Q: The target is a putative quinol monooxygenase from Prevotella: MIRLNVFFEVKDAAQTAEIKGLCQELVEKSLKDNGNVAYDYFVSGTREGVMMICETWQNEEVLKAHMAAEHFTTLVPKIEALTKNGLKLEQFAF

The starting nanobody, numbered sequentially along its chain, is: EVQLVESGGGLVQPGGSLRLSCAASGFPLFLYYMSWVRQAPGKGLEWIGRIGFAGTTNYNPSLQSLVTISRDNSKNTLYLQMNSLRAEDTATYYCARNDRYNPDAMDYWGQGTTVTVSS

Computed backbone of the complex, before any changes:
Amino acid sequence: MIRLNVFFEVKDAAQTAEIKGLCQELVEKSLKDNGNVAYDYFVSGTREGVMMICETWQNEEVLKAHMAAEHFTTLVPKIEALTKNGLKLEQFAF
Amino acid sequence: EVQLVESGGGLVQPGGSLRLSCAASGFPLFLYYMSWVRQAPGKGLEWIGRIGFAGTTNYNPSLQSLVTISRDNSKNTLYLQMNSLRAEDTATYYCARNDRYNPDAMDYWGQGTTVTVSS
Repeated sequence: MIRLNVFFEVKDAAQTAEIKGLCQELVEKSLKDNGNVAYDYFVSGTREGVMMICETWQNEEVLKAHMAAEHFTTLVPKIEALTKNGLKLEQFAF
Repeated sequence: EVQLVESGGGLVQPGGSLRLSCAASGFPLFLYYMSWVRQAPGKGLEWIGRIGFAGTTNYNPSLQSLVTISRDNSKNTLYLQMNSLRAEDTATYYCARNDRYNPDAMDYWGQGTTVTVSS
């Protein structure tokens, strides 16, 4: 299995509701992708504006297909544009 | 092992166009931010731009109108399209993999491909 932890920081606090809405839509659609085991977003309880998306995928092939999906290619650029320094990815195989 | 191999360099006339390729191996390209950087003879490194996971690009503002970065995840290959080339665009062009924790740093570099813009 593959675990992805995707960390990011909201560029402008006024855009927090916008970035959460985009994350919510991404989660809803990504849970339906073949080979998805888990997908959700989180807001840091201690660091203002810090968020993460946690994902678990059965294998690299289904993860690659997810990253080619319309909801990924449409929503992820919009999310990234609202971040201070882009997306920081941690990948683990287990 | 991680490898980055640039190709497509050569001699081109002023006003011409060129597409450079960067073949990546040993890692899945689609999981990394990837950058293009160039070095003109006798000069320092100049960052051209980068591409992110969903294909989002960021460019050096001085080069933005002249370059396009793209990738093909099925071929694990990064591209740099350059248009309206000038003599000052003569340089060695490198692809590099951005570090996951420091986006201003690159942890792996290709050996580069040389572009010469001359009549």

A: All structures and outcomes here come from computation, not from experiment.

Q: Compared with the starting design, does the Ala54Leu variant have improved predicted binding?

A: No, predicted binding declines. The binder's Ala54, in CDR2, rests against Val76 and Pro77 on a target helix. With leucine the complex cannot be modelled reliably, which suggests there is little room for a longer side chain.

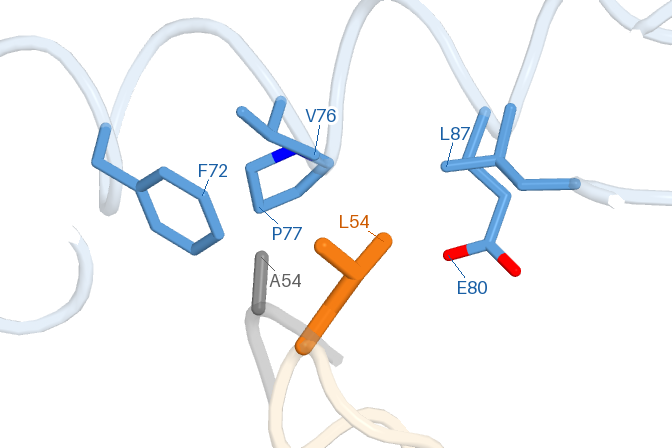
Ala54Leu beside target Val76 and Pro77, with the old side chain gray, the new one orange and target residues blue. Only one of the repeated predictions is pictured each time, with dashes for its possible hydrogen bonds; a bond that most other predictions lack is treated as absent in the text.

Q: Assume Pro103Leu is introduced. Is binding predicted to drop?

A: No, it's predicted to rise sharply, and this variant becomes the parent, the design that further mutations build on. In CDR3, proline lies against target Lys88, whereas leucine only grazes the target loop at Asn85 and Gly86. Elsewhere, binder Leu31 gains contact with target Leu89, and binder Tyr101 hydrogen-bonds to target Glu90. Removing the rigid proline may let the binder settle more comfortably.

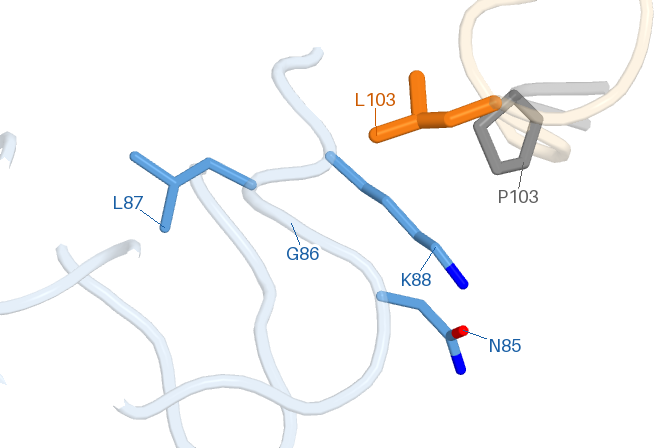
Pro103Leu near target Asn85, Gly86 and Lys88.

Q: With Phe30Ser, would the binder be expected to hold the target more firmly?

A: No, far less firmly. The binder's Phe30, in CDR1, spreads across Glu60, Leu63, Lys64 and Met67 of a target helix. The serine variant has no dependable binding position, probably because a small polar group cannot cover that surface.

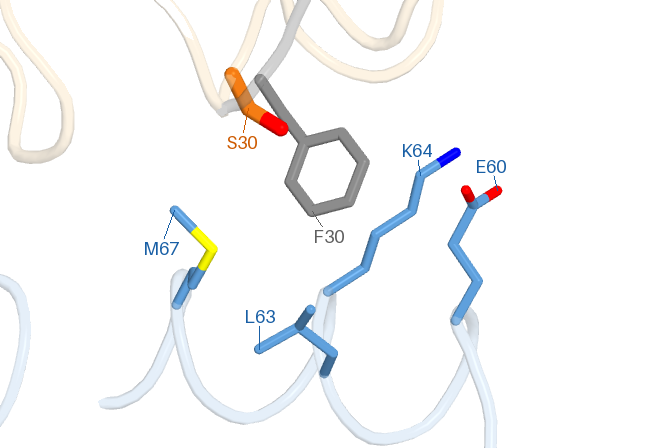
Phe30Ser laid onto the parent's pose, with target Glu60, Leu63, Lys64 and Met67.

Q: Does Phe30Asp + Thr56Tyr improve on the parent's predicted binding?

A: No, predicted binding declines steeply, and the variant's placement is uncertain. Aspartate puts a negative charge near target Glu60 in place of the ring, while tyrosine replaces a CDR2 threonine that hydrogen-bonds to target Glu80. Either could be responsible.

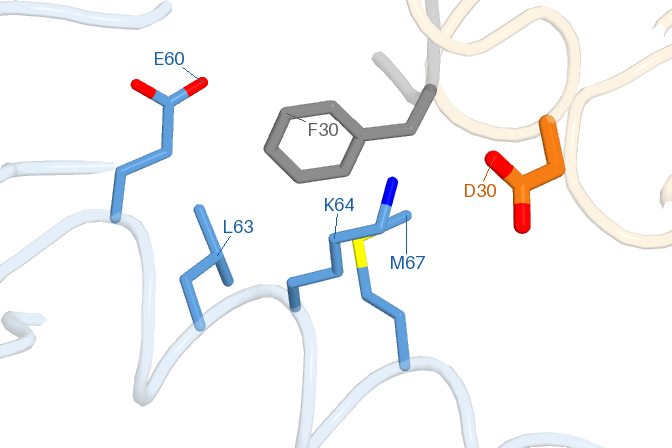
Phe30Asp beside target Glu60, Leu63, Lys64 and Met67.

Q: Suppose Leu31Ile + Tyr101Asn goes in. Is binding predicted to fall?

A: Yes, it's predicted to fall a long way. Binder Leu31 touches target Met67, Leu89 and Gln91, but isoleucine, branching nearer the backbone, keeps only Leu89. Binder position 101 trades its hydrogen bond with target Glu90 for one with Lys88, and binder Arg100 loses contact with Glu90 too. The two mutations' effects cannot be separated.

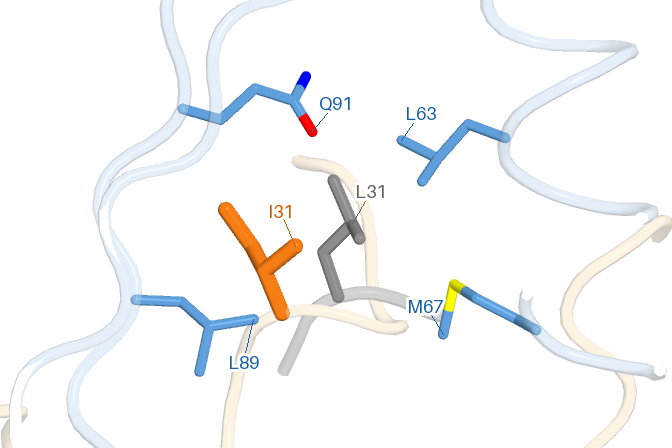
Leu31Ile among target Met67, Leu89 and Gln91.

Q: Would Leu31Phe give a firmer modelled hold?

A: No, a much looser one. Leucine fits between the target's helical Met67 and its strand residues Leu89 and Gln91. Phenylalanine is also hydrophobic, yet yields no convincing complex, so shape appears to matter here.

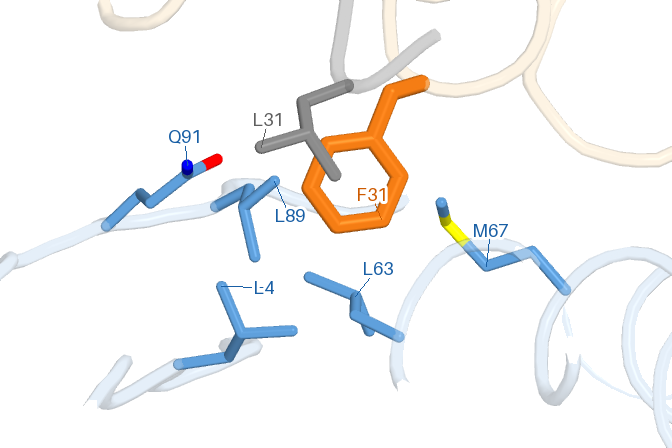
Leu31Phe with target Leu63, Met67, Leu89 and Gln91.

Q: Against the parent, is Thr56Trp predicted to bind better?

A: No, it's predicted to bind worse. Tryptophan lies across target Pro77, Glu80 and Ala81 but gives up threonine's hydrogen bond to Glu80. Binder Phe53 gains target Phe72, while binder Leu31 and Arg100 lose target Leu89 and Glu90, respectively. The added surface apparently does not repay those losses.

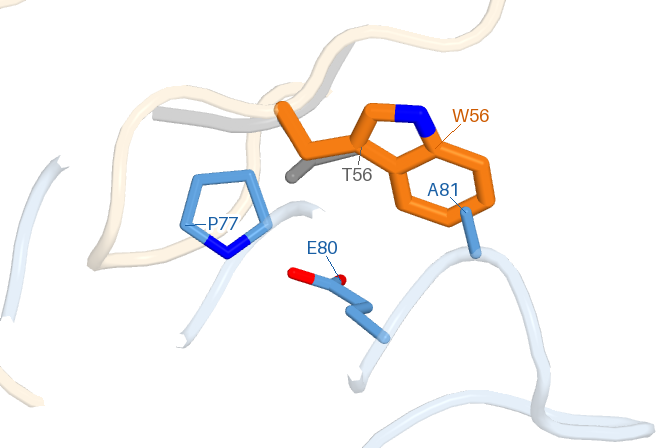
Thr56Trp against target Pro77, Glu80 and Ala81.

Q: If Leu31Asp is introduced, is binding expected to drop?

A: Yes, it's expected to drop heavily, and no trustworthy arrangement emerges. Leucine's neighbours include the target's nonpolar Met67 and Leu89, where a carboxylate would probably shed water with little compensation.

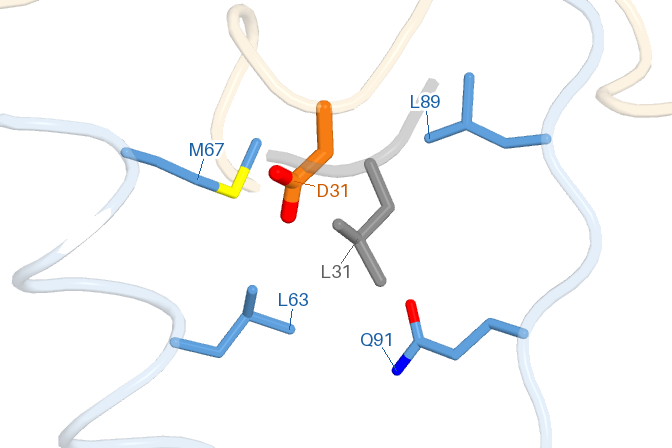
Leu31Asp near target Met67, Leu89 and Gln91.

Q: With Phe30His + Arg100Tyr, would the predicted grip be tighter?

A: No, far weaker, with no settled binding position. Histidine offers the target helix a smaller, more polar ring than phenylalanine. Tyrosine replaces a CDR3 arginine that lies along target Leu89 and Glu90 and hydrogen-bonds to the Leu89 backbone. Both changes may contribute.

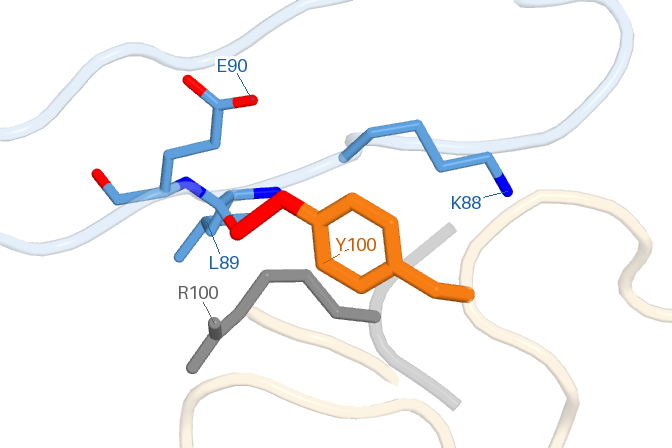
Arg100Tyr alongside target Lys88, Leu89 and Glu90.

Q: Does the Phe30Arg + Leu103His variant show improved binding in the predictions?

A: No, predicted binding declines greatly, and the complex is too uncertain to read contacts from. In the parent, Phe30 covers the target helix while Leu103 only brushes target Asn85 and Gly86. That makes the lost ring the likelier cause, though this pair does not isolate it.

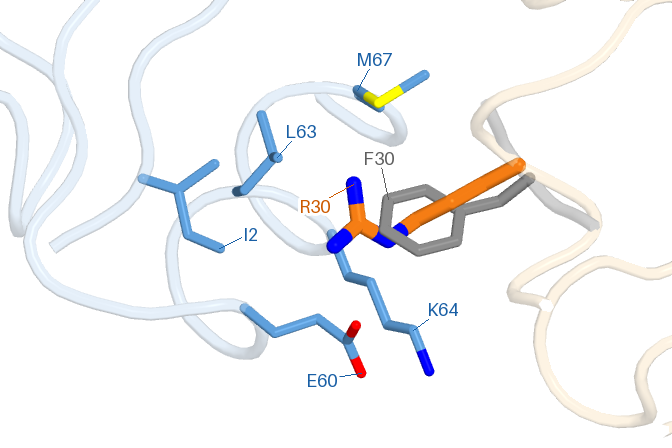
Phe30Arg laid onto the parent's pose, near target Glu60, Leu63, Lys64 and Met67.

Q: Assume Tyr101Thr is made. Is binding predicted to weaken?

A: No, it's predicted to strengthen, and this becomes the parent. Tyrosine's hydrogen bond to target Glu90 goes, and threonine merely skims target Lys88, Leu89 and Glu90. However, binder Arg100 now bonds to the target's Leu89 backbone through its own backbone, replacing its earlier bond there. Binder Phe53 gains target Phe72, and binder Leu31 shifts from target Leu89 and Gln91 to Leu63. The smaller residue may let CDR3 align better with the target strand.

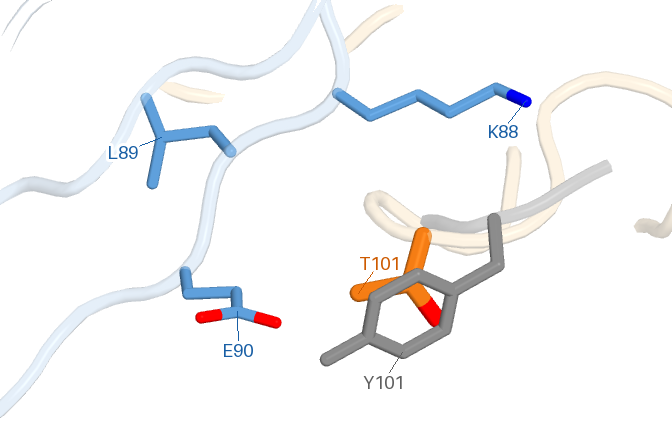
Tyr101Thr beside target Lys88, Leu89 and Glu90.

Q: Would Arg50Lys + Phe53Leu be expected to hold on more firmly?

A: No, about as firmly as before, so the parent stays. Binder Arg50 scarcely reaches target Asn85, and lysine makes no consistent contact. Binder Phe53 touches target Met67, Phe72, Leu87 and Leu89, whereas leucine keeps only Met67. The contacts don't explain why that loss is tolerated.

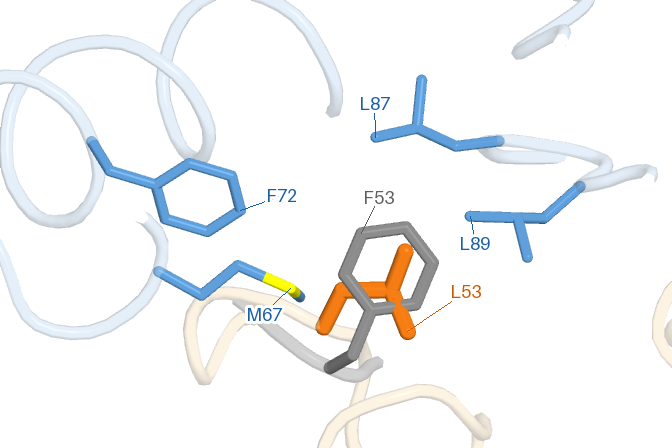
Phe53Leu among target Met67, Phe72, Leu87 and Leu89.

Q: Relative to the parent, does Leu31Ile + Tyr33Thr improve computed binding?

A: No, computed binding declines sharply, leaving no reliable pose. Binder Leu31 contacts target Leu63 and Met67, and binder Tyr33, also in CDR1, hydrogen-bonds to target Glu80 and the Leu87 backbone. Threonine is probably too short to bridge those two, although isoleucine may share the blame.

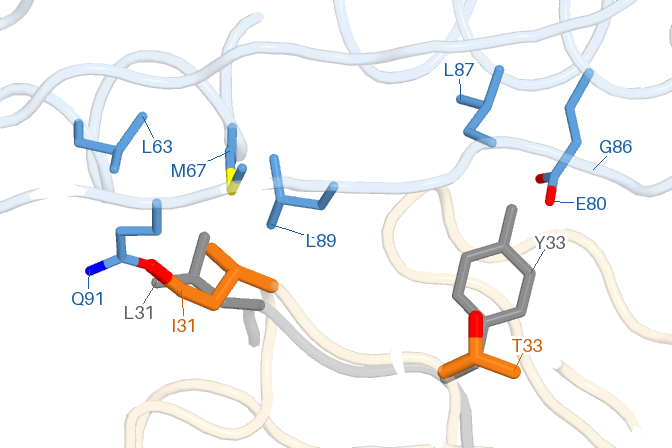
Leu31Ile + Tyr33Thr with target Leu63, Met67, Glu80 and Leu87.

Q: Suppose Tyr33Phe + Ala54Val is introduced. Is binding predicted to drop?

A: Yes, it's predicted to drop a great deal, and the binder has no clear placement. Phenylalanine lacks the hydroxyl that bonds to target Glu80 and Leu87, while valine adds bulk where alanine meets target Phe72, Val76 and Pro77. Lost bonds and crowding are both plausible.

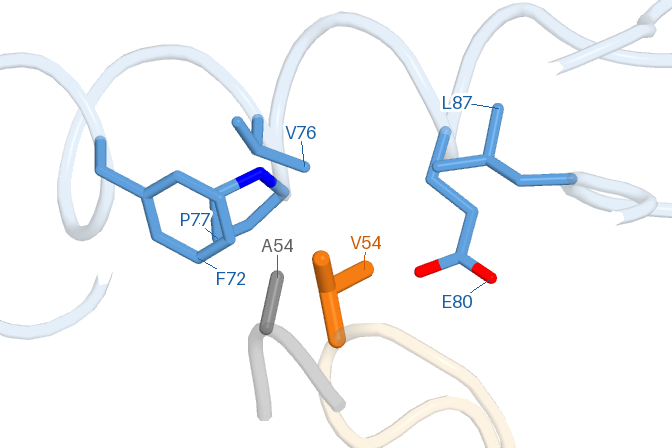
Ala54Val beside target Phe72, Val76 and Pro77.

Q: With Ala54Trp + Arg100Ala, would the modelled hold be firmer?

A: No, much less firm, with no credible complex. Tryptophan probably overfills alanine's space against the target helix. The other mutation removes an arginine that rests on target Leu89 and hydrogen-bonds to target Gln91, so neither can be blamed alone.

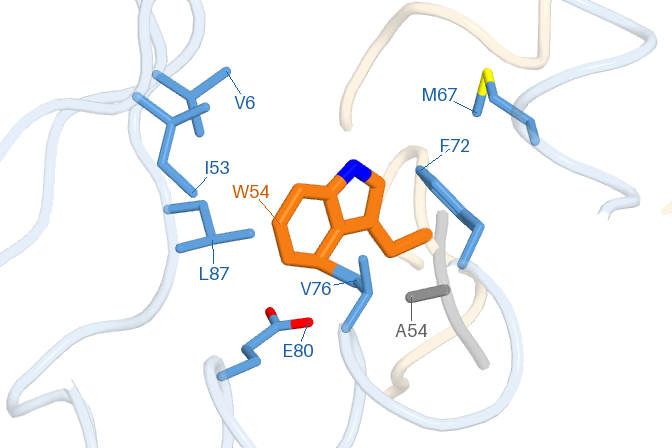
Ala54Trp among target Met67, Phe72, Val76 and Leu87.

Q: Does Phe53Leu + Thr56Asn have better predicted binding than the parent?

A: Yes, predicted binding improves, and both mutations carry forward. Binder Leu53 keeps target Met67 and Phe72 while releasing Leu87 and Leu89. Binder Asn56 preserves the hydrogen bond to target Glu80 and adds contact with Pro77. Binder Pro28 also meets target Glu60, and the backbone of binder framework residue Asn73 bonds to target Lys64. Asparagine may suit this polar spot, but neither mutation appears alone, so the credit belongs to the pair.

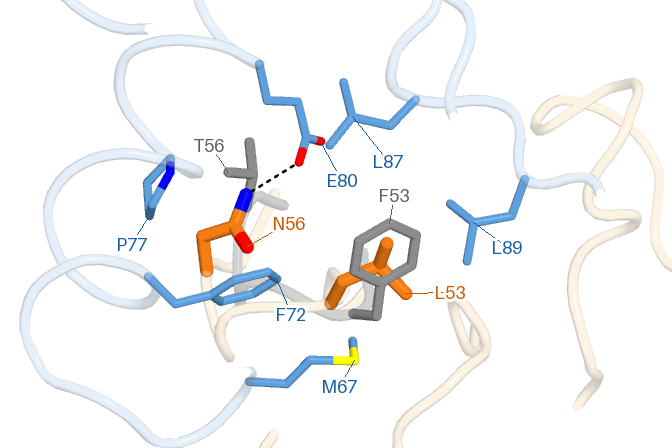
Phe53Leu + Thr56Asn with target Met67, Phe72, Pro77 and Glu80.

Q: If Leu103Val goes in, is binding expected to fall?

A: Yes, it's expected to fall. In this parent Leu103 sits against target Gly86, while valine only grazes target Asn85 and Leu87. Binder Leu31, Leu53 and Asn73 also lose target Leu63, Met67 and Lys64, respectively, suggesting that the shorter side chain changes how the binder sits.

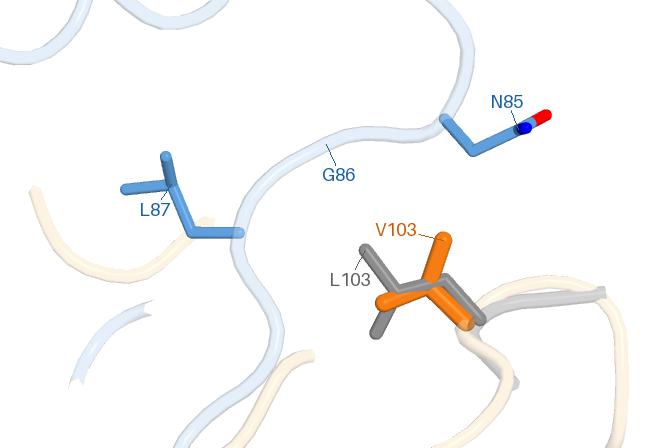
Leu103Val near target Asn85, Gly86 and Leu87.

Q: Would Phe30Glu be predicted to hold the target more firmly?

A: No, less firmly. Glutamate keeps target Lys64 but loses Glu60, Leu63 and Met67. Binder Pro28, Leu53 and Asn73 also part from target Glu60, Met67 and Lys64, respectively. Any attraction to the lysine seems a poor substitute for the ring's broad packing.

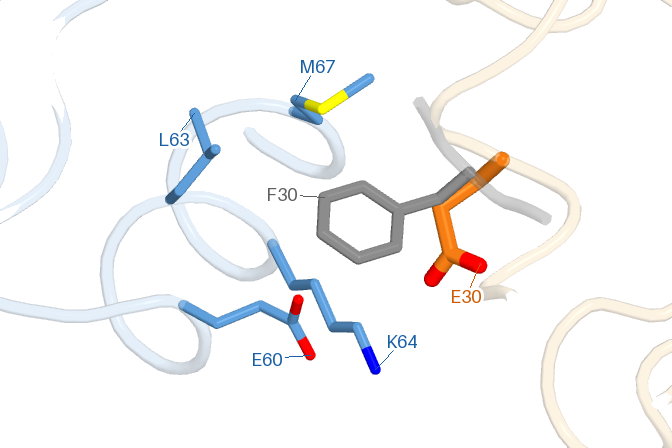
Phe30Glu beside target Glu60, Leu63, Lys64 and Met67.

Q: Compared with the parent, does Leu53Arg + Ala54Gly improve predicted binding?

A: No, predicted binding declines steeply. Arginine keeps target Met67, swaps Phe72 for Leu89 and hydrogen-bonds to the Leu87 backbone. Glycine hardly reaches the target's Phe72, Val76 and Pro77, where alanine nestles. A charge in nonpolar surroundings, the missing methyl group or both may outweigh the new bond.

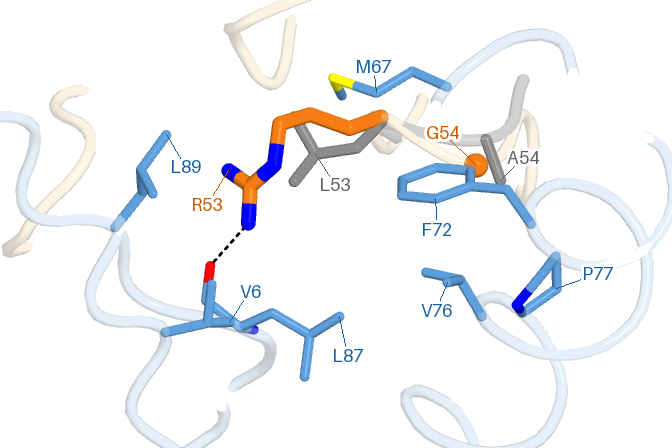
Leu53Arg + Ala54Gly with target Met67, Phe72, Val76, Pro77 and Leu87.

Q: Which design comes out best overall?

A: The one carrying Phe53Leu + Thr56Asn + Tyr101Thr + Pro103Leu, which has a confidently modelled interface and far better predicted binding than the start: EVQLVESGGGLVQPGGSLRLSCAASGFPLFLYYMSWVRQAPGKGLEWIGRIGLAGNTNYNPSLQSLVTISRDNSKNTLYLQMNSLRAEDTATYYCARNDRTNLDAMDYWGQGTTVTVSS

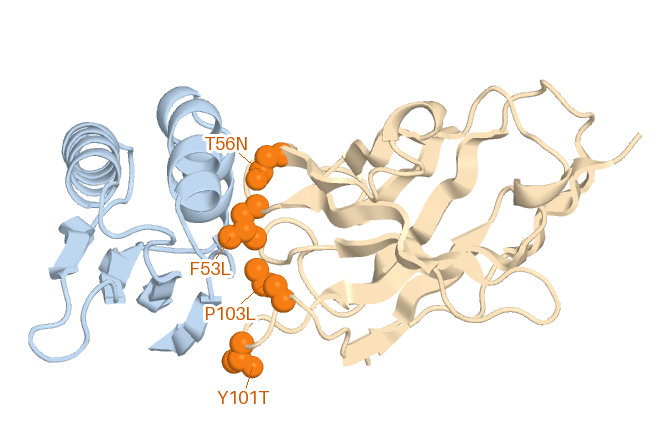
The whole final complex, with the target pale blue, the binder pale orange and side chains that differ from the start as orange spheres.

Q: What does this target want from a binder?

A: The predictions favor hydrophobic cover for the target's Leu63, Met67 and Phe72, supplied by the binder's aromatic Phe30 and its leucines at 31 and 53. They favor a small alanine at binder position 54, against target Val76 and Pro77, and hydrogen-bond donors for target Glu80 in binder Tyr33 and Asn56. In CDR3, they favor Arg100 pairing with the target strand at Leu89, threonine over tyrosine at 101, and leucine over proline or valine at 103.

In the binder, they argue against polar or charged residues at 30, phenylalanine or aspartate at 31, extra bulk at 54 and large aromatics at 56. Replacing Tyr33 or Arg100 also looks risky, although that evidence comes only from paired mutations.